The starting design is a helical minibinder that rests mainly by its second helix against a polyketide cyclase from Pseudomonadota.

Target sequence, possibly a single domain: MFQALHQHLSGEFTLPLDIDSAYPLFTPSGETLWVPDWQPQYFHPANGHTSAGMVFSTGHGGETTLWTLADYDPASYRYCYVRVTPGSRLVQVAVSCQALDAANTRVCVSYTLTGLSEAGNVAIRDFATGYHAMLAEWRSLILAWRDSTGQP

Starting binder: GLTRKQRRFEREAKKLIREIKRLVATGEDKQEEIEALIEKIKMEALKQGVGNAVKSLSALNRKIRASAAERIDQAKLMEVVEAFEEELIAVIQ

Computed backbone of the complex, before any changes:
């Protein structure tokens, strides 16, 4: 009998960016600025503008992943995405931003992952062991992007 | 004087704001298209290192959403966009 793995992972990091500059970085269009090989294909809306219920896909490691933005609350600086890698796993990705001061933002990231197959369970275990390193890499990539724009 | 990136941002932003004004002038409900254009300007501001403009763009987006909810008329909405354009140009400098 298949037994789905279910895990919740949480972590945070800070960015030396004001909250209004940090928050848009965690949208599919914003991630094109700093995520290598990030090429979302938009189904709705076709122009890819960030909106509640938007639907897009990404490819990674030979897998196609379908996404929706299930909760979009810019007034409170939150996103909740749901993504499915068919036959493998379903993942909820929650991102929230909080201003520490006028120039610094705390970013909280949580993943809730459910395996849909034995291979999906393995992928979740591997993801969990690298979770905090992944968040450190996100910060590093965002800083590298910021440096490339010439901003002081 | 403006840097090359600031001039590039200003040129692209004015082009996109002109399109926002055209959509407002139709008198039709074009809120999603207008918000998409505002997001494009935000992405350009971040890309060109003019991140100080992003707060003003977020404020405009909030005003656009509020005007749709209140069903304010076309002329009032145009005034909001025109005031924003002046503010954006001032922020760049």
């Amino acid at each position: 009998m298949f037994q789905a793995l279910h895990q919740h992972l949480s972590g945070e990091f800070t960015l030396p960016l004001d909250i209004d500059s940090a928050y848009p970085l965690f949208t599919p269009s914003g991630e094109t600025l700093w995520v290598p090989d990030w090429q979302p294909q938009y189904f709705h809306p076709a122009n890819g503008h960030t909106s509640a219920g938007m639907v897009f896909s990404t490819g990674h490691g030979g897998e196609t992943t379908l996404w929706t933005l299930a909760d979009y609350d810019p007034a409170s600086y939150r996103y909740c995405y749901v993504r499915v890698t068919p036959g493998s796993r379903l993942v909820q990705v929650a991102v929230s931003c909080q201003a520490l001061d006028a120039a610094n933002t705390r970013v909280c990231v949580s993943y809730t992952l459910t395996g849909l197959s034995e291979a999906g369970n393995v992928a979740i275990r591997d993801f969990a062991t690298g979770y905090h390193a992944m968040l450190a890499e996100w910060r590093s990539l965002i800083l590298a992007w910021r440096d490339s724009t010439g901003q002081p | 004087g403006l840097t090359r990136k600031q001039r590039r941002f200003e040129r692209e932003a004015k082009k996109l704001i002109r399109e926002i004004k055209r959509l407002v002038a139709t008198g039709e409900d074009k809120q999603e298209e207008i918000e998409a254009l505002i997001e494009k300007i935000k992405m350009e501001a971040l890309k060109q290192g003019v991140g100080n403009a992003v707060k003003s763009l977020s404020a405009l987006n909030r005003k656009i959403r509020a005007s749709a909810a209140e069903r304010i008329d076309q002329a009032k909405l145009m005034e909001v966009v025109e005031a924003f354009e002046e503010e954006l140009i001032a922020v760049i400098q």

Along that helix, Ala36 lies against the target's loop residue His49, Glu39 hydrogen-bonds to target Ser29 and Thr50, and Met43 rests on Ser29. The binder's Leu46 nestles among target Ser21, Pro24, Leu33 and Trp145. From the first helix, Lys5 hydrogen-bonds to the backbone of target Thr149; from the third, Val54 meets target Asp20.

All structures and binding outcomes here are computed, not measured. Each variant is made from and compared with the reference, the best design so far.

Does pairing Ala36Glu with Leu46Ile weaken binding? Yes, the predicted loss is large, and the variant finds no reliable pose. Glutamate brings bulk and charge beside target His49, while isoleucine, branched near the backbone, may fit the hydrophobic patch around target Trp145 poorly. Either could be responsible, and neither is kept.

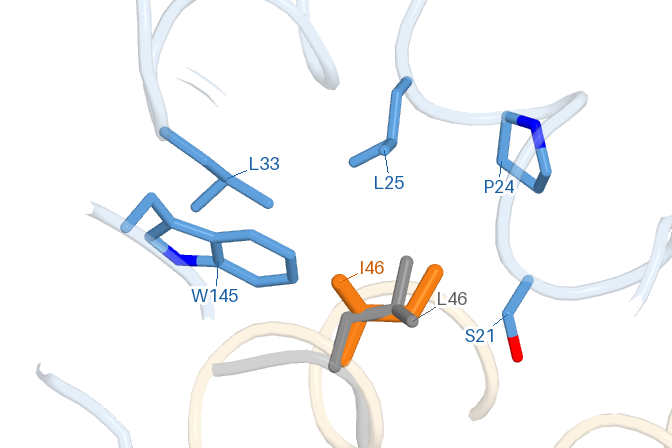
Leu46Ile, old side chain gray and new orange, with target Ser21, Pro24, Leu25, Leu33 and Trp145 in blue. Dashes in these pictures mark polar contacts in a single prediction; the description keeps to bonds found in a majority of the models.

Do Lys30Ala and Glu32Asp together improve binding? No, they are predicted to be roughly neutral. Lys30, in a binder loop, has no lasting contact to lose, and shortening Glu32 on the second helix gives up only a glancing touch on target His49. The reference stays.

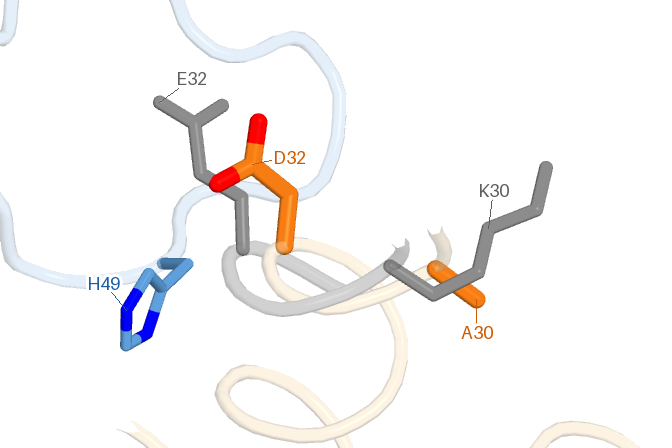
Glu32Asp and Lys30Ala, with target His49.

Imagine a variant differing only by Lys55His: how would its affinity compare? It is predicted to be lower. Lys55, on the third helix, just grazes target Asp20; histidine makes no stable contact, and the binder sits differently. Losing a positive charge near that aspartate may matter. Lysine stays.

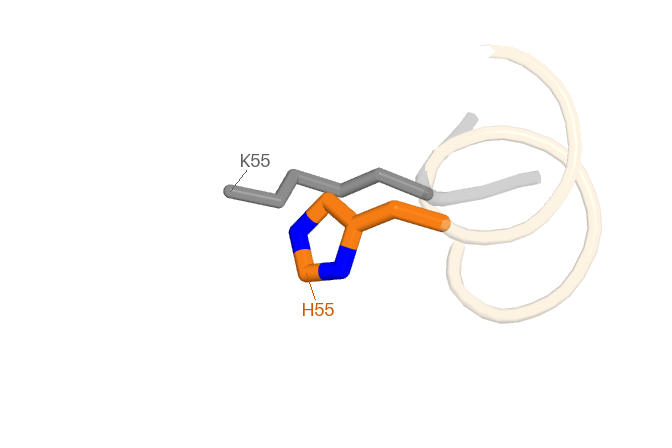
Lys55His, with the old binder laid onto the new pose and no target residue near enough to draw.

Is Glu32Arg with Met43Leu a neutral change? No, it is predicted to be highly detrimental, leaving no dependable pose. Arginine reverses a charge at the fringe of target His49, and leucine replaces a flexible chain on target Ser29 with a branched one. Their effects cannot be separated, and both are dropped.

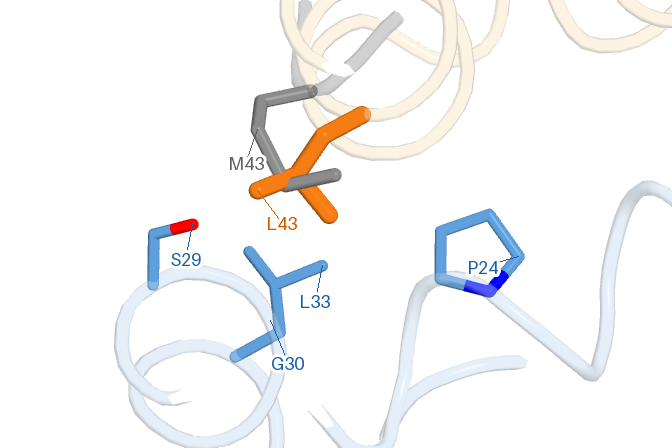
Met43Leu, with target Pro24, Ser29, Gly30 and Leu33.

Would you rate Ala36Tyr with Leu46Ile positive, negative or null for affinity? Strongly negative, by prediction, again without a settled pose. Isoleucine is common to this variant and the first, which casts suspicion on it, but both also enlarge the alanine facing target His49. The starting design remains the reference.

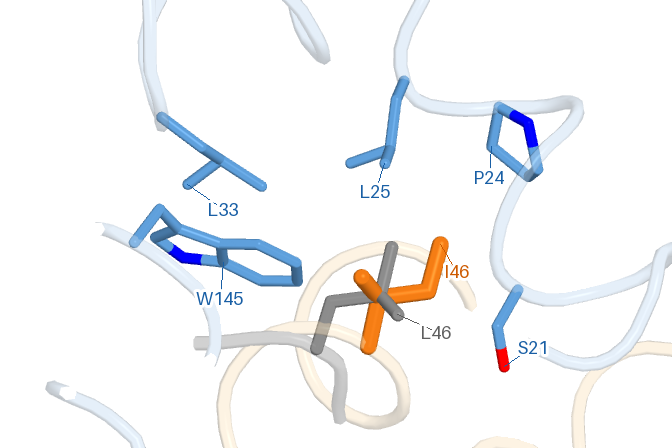
Leu46Ile, with target Ser21, Pro24, Leu25, Leu33 and Trp145.

Does Leu46Met weaken binding? No, it is predicted to strengthen it. Methionine keeps target Pro24, Leu33 and Trp145 and trades Ser21 for Leu25. Elsewhere, Lys42 settles on target Pro24, while Ser58 packs against target Asp20 and Arg62 forms a salt bridge with it. Lys5 loses its hydrogen bond and Val54 its packing. The benefit may lie in this resettling more than in methionine itself. This variant becomes the reference.

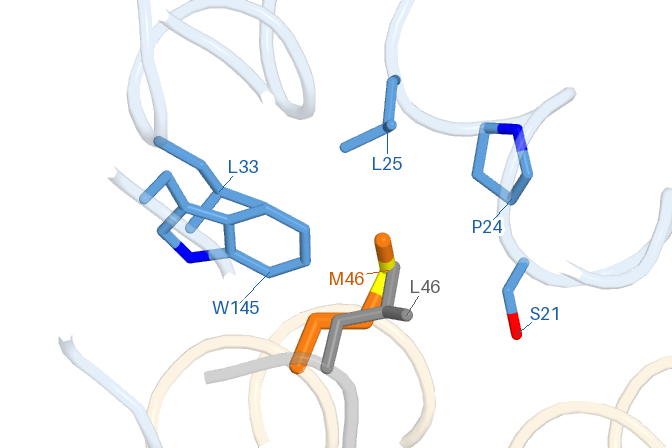
Leu46Met, with target Ser21, Pro24, Leu25, Leu33 and Trp145.

Do Lys42Gln and Val54Ser together improve binding? Yes, the model predicts so. Glutamine rests on target Pro24 as lysine did. Where valine only brushed target Asp20 and Ser21, serine packs against both and hydrogen-bonds to Ser21, as now does the backbone of the binder's Gly51. Lys5 regains its bond and Met43 reaches target Gly30, though Arg62's salt bridge goes. A small hydroxyl plausibly suits this polar spot, but neither mutation is tested alone. Both are carried forward.

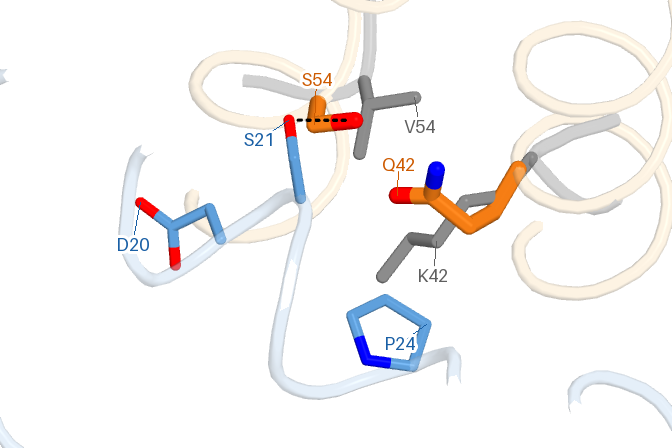
Val54Ser and Lys42Gln, with target Asp20, Ser21 and Pro24.

Suppose the reference carries Lys5Gly and Glu35Pro: how would affinity compare? It is predicted to be far lower. Glycine cannot reach target Thr149, while proline skims target His49 as glutamate did. Arg62's salt bridge returns, but Glu39 loses a hydrogen bond to target His49, Gly51 its bond to target Ser21, and Lys47 its packing on target Leu33. Both new residues tend to destabilize helices, a possible cause. Neither is kept.

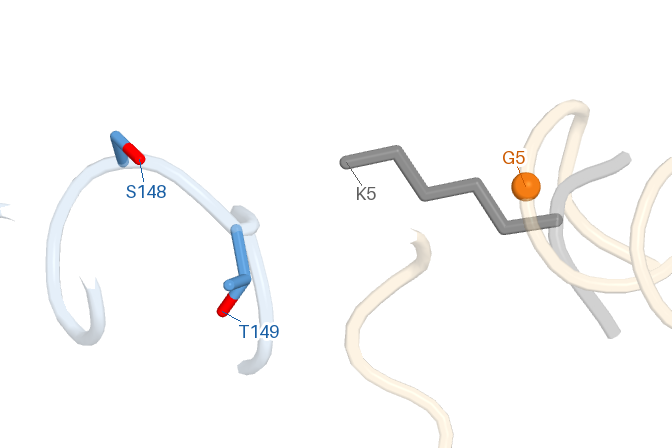
Lys5Gly, with target Ser148 and Thr149.

Is Glu35Asn neutral for binding? No, it is predicted to be very detrimental. Both side chains hardly reach target His49, so the local contact does not explain the drop. Glu32 gains a hydrogen bond to that histidine, but Lys5 and Gly51 lose theirs to the target. The missing charge or asparagine's weaker helix preference might contribute. Glutamate stays.

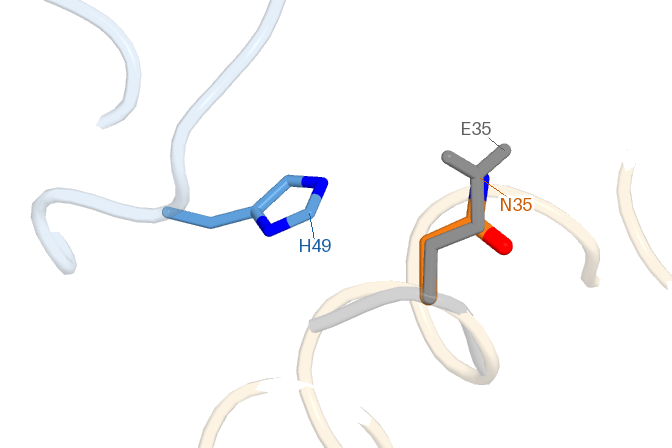
Glu35Asn, with target His49.

Is Met46Leu with Asn61Asp positive, negative or null for affinity? Positive, according to the prediction. The restored leucine holds target Leu33 and Trp145 and regains Ser21, giving up Pro24 and Leu25. On the third helix, Asn61 faintly touched target Pro74, and aspartate makes no lasting contact. Since the opposite swap at 46 helped earlier, the preference may depend on the surrounding residues, or the new charge may be responsible. Both mutations enter the reference.

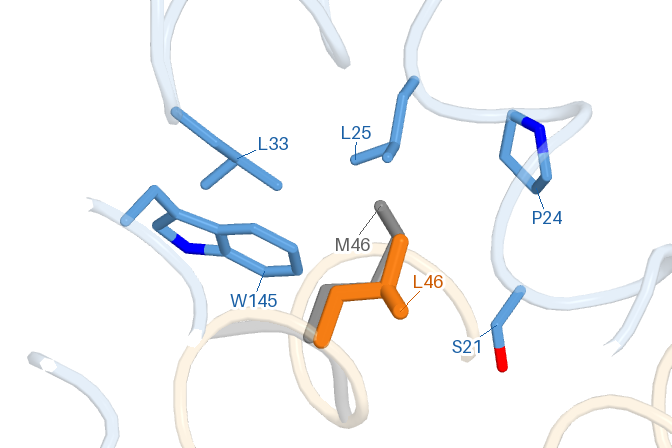
Met46Leu, with target Ser21, Pro24, Leu25, Leu33 and Trp145.

Do Glu35His and Ser54Arg together weaken binding? Yes, predicted binding falls sharply. Histidine packs against target His49. Arginine reaches target Tyr23 and Pro24, forms a salt bridge with Asp20 and hydrogen-bonds to Tyr77. Yet serine's bond to target Ser21 disappears, along with Gly51's, Glu39's bond to target His49 and Ser58's packing on target Asp20. Arginine may push the third helix out of place, although replacing Glu35 alone was already costly. Both are discarded.

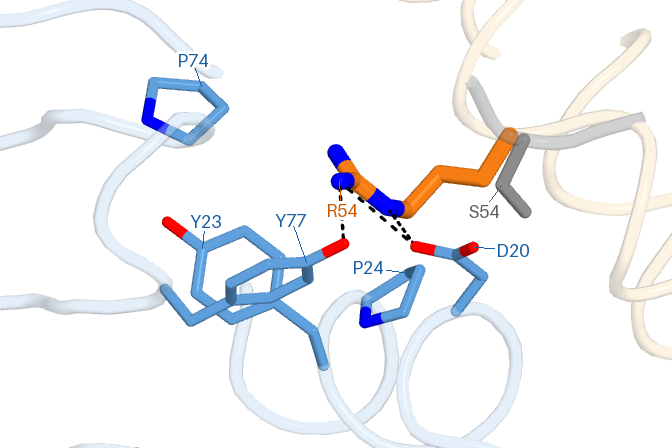
Ser54Arg, with the old binder laid onto the new pose and target Asp20, Tyr23, Pro24, Pro74 and Tyr77 drawn.

Does Met43His improve binding? No, predicted binding is about the same. The ring leaves methionine's place on target Ser29 and Gly30 for Leu33, and Glu39 loses its hydrogen bond to target Ser29. The new packing may offset those losses. Methionine stays.

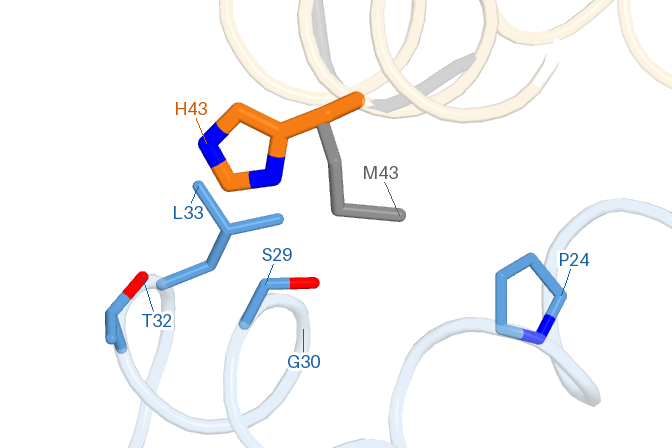
Met43His, with target Pro24, Ser29, Gly30, Thr32 and Leu33.

How would affinity compare with Met43Phe as the only difference? It is expected to be roughly unchanged. Phenylalanine keeps target Ser29 and exchanges Gly30 for Leu33, and Glu39 again loses its bond to Ser29. The position seems to accept a polar or nonpolar ring without benefit, so the reference stands.

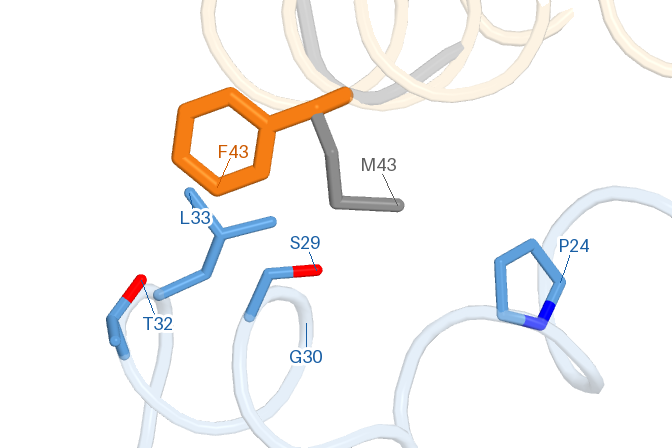
Met43Phe, with target Pro24, Ser29, Gly30, Thr32 and Leu33.

Is Lys47Val a neutral change? No, the predicted penalty is large. Lysine, on the second helix, lies against target Leu33, whereas the shorter valine only grazes Leu33 and Thr149. Glu39 also loses its bond to target His49, and Met43 its packing on target Gly30. Reach seems to count for more here than hydrophobicity. Lysine is retained.

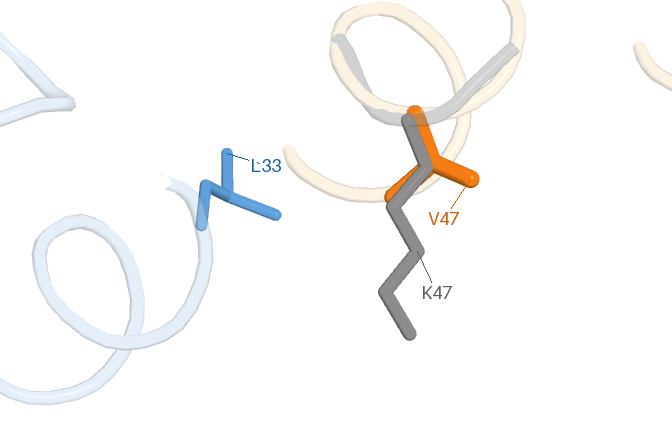
Lys47Val, with target Leu33.

How does Glu39Thr with Ser54Gln rate for affinity: positive, negative or null? Strongly negative in the model, with no credible pose. Threonine is uncharged and probably too short to reproduce glutamate's hydrogen bonds to target Ser29, His49 and Thr50, while glutamine may crowd target Asp20 and Ser21. The blame cannot be divided, and neither is kept.

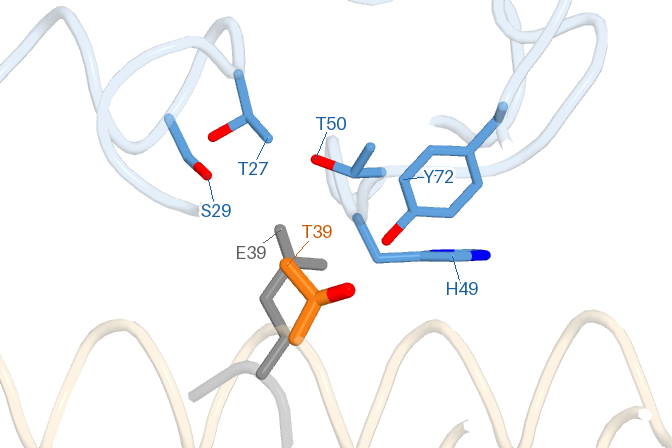
Glu39Thr, with target Thr27, Ser29, His49, Thr50 and Tyr72.

The best design overall is the variant that brought in Met46Leu and Asn61Asp. It differs from the start by Lys42Gln, Val54Ser and Asn61Asp, and is predicted to bind far better, with a confidently modelled interface.

Final binder: GLTRKQRRFEREAKKLIREIKRLVATGEDKQEEIEALIEKIQMEALKQGVGNASKSLSALDRKIRASAAERIDQAKLMEVVEAFEEELIAVIQ

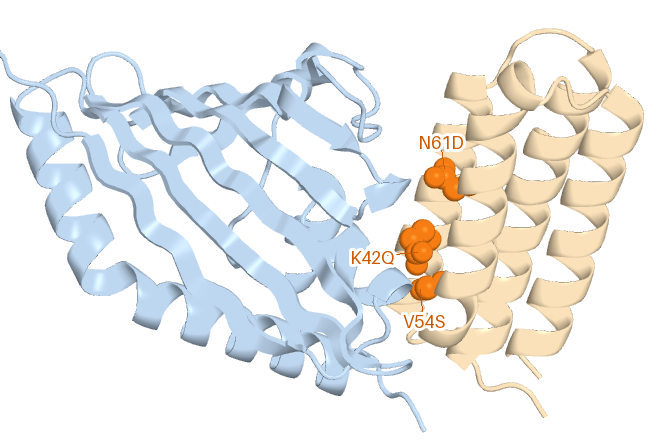
The final complex, target pale blue and binder pale orange, with side chains that differ from the start as orange spheres.

For this target, the predictions favor a second helix with both polar and hydrophobic anchors. Glu39 supplies a carboxylate for target Ser29, His49 and Thr50, with the small Ala36 nearby. Leucine or methionine at 46 covers target Leu33 and Trp145, helped by the long Lys47, while Gln42 rests on target Pro24. Position 43 tolerates methionine, histidine or phenylalanine.

On the third helix, the predictions favor a small polar residue at 54, where serine joins Gly51's backbone in hydrogen-bonding to target Ser21. Ser58 bonds to target Asp20, Arg62 bonds to target Tyr77, and Arg65 lies on target Pro74. Glu35 and Lys55 are worth keeping despite their faint contacts.

The single mutations to avoid are Glu35Asn, Lys47Val and Lys55His. Isoleucine at 46, larger residues at 36, long side chains at 54, threonine at 39, the Glu32Arg and Met43Leu pair, and glycine or proline newly placed in a helix are also suspect, though each appears only in combination. Added contacts do not guarantee better predicted binding, particularly when the hydrogen bonds to target Ser21 and His49 are lost along the way.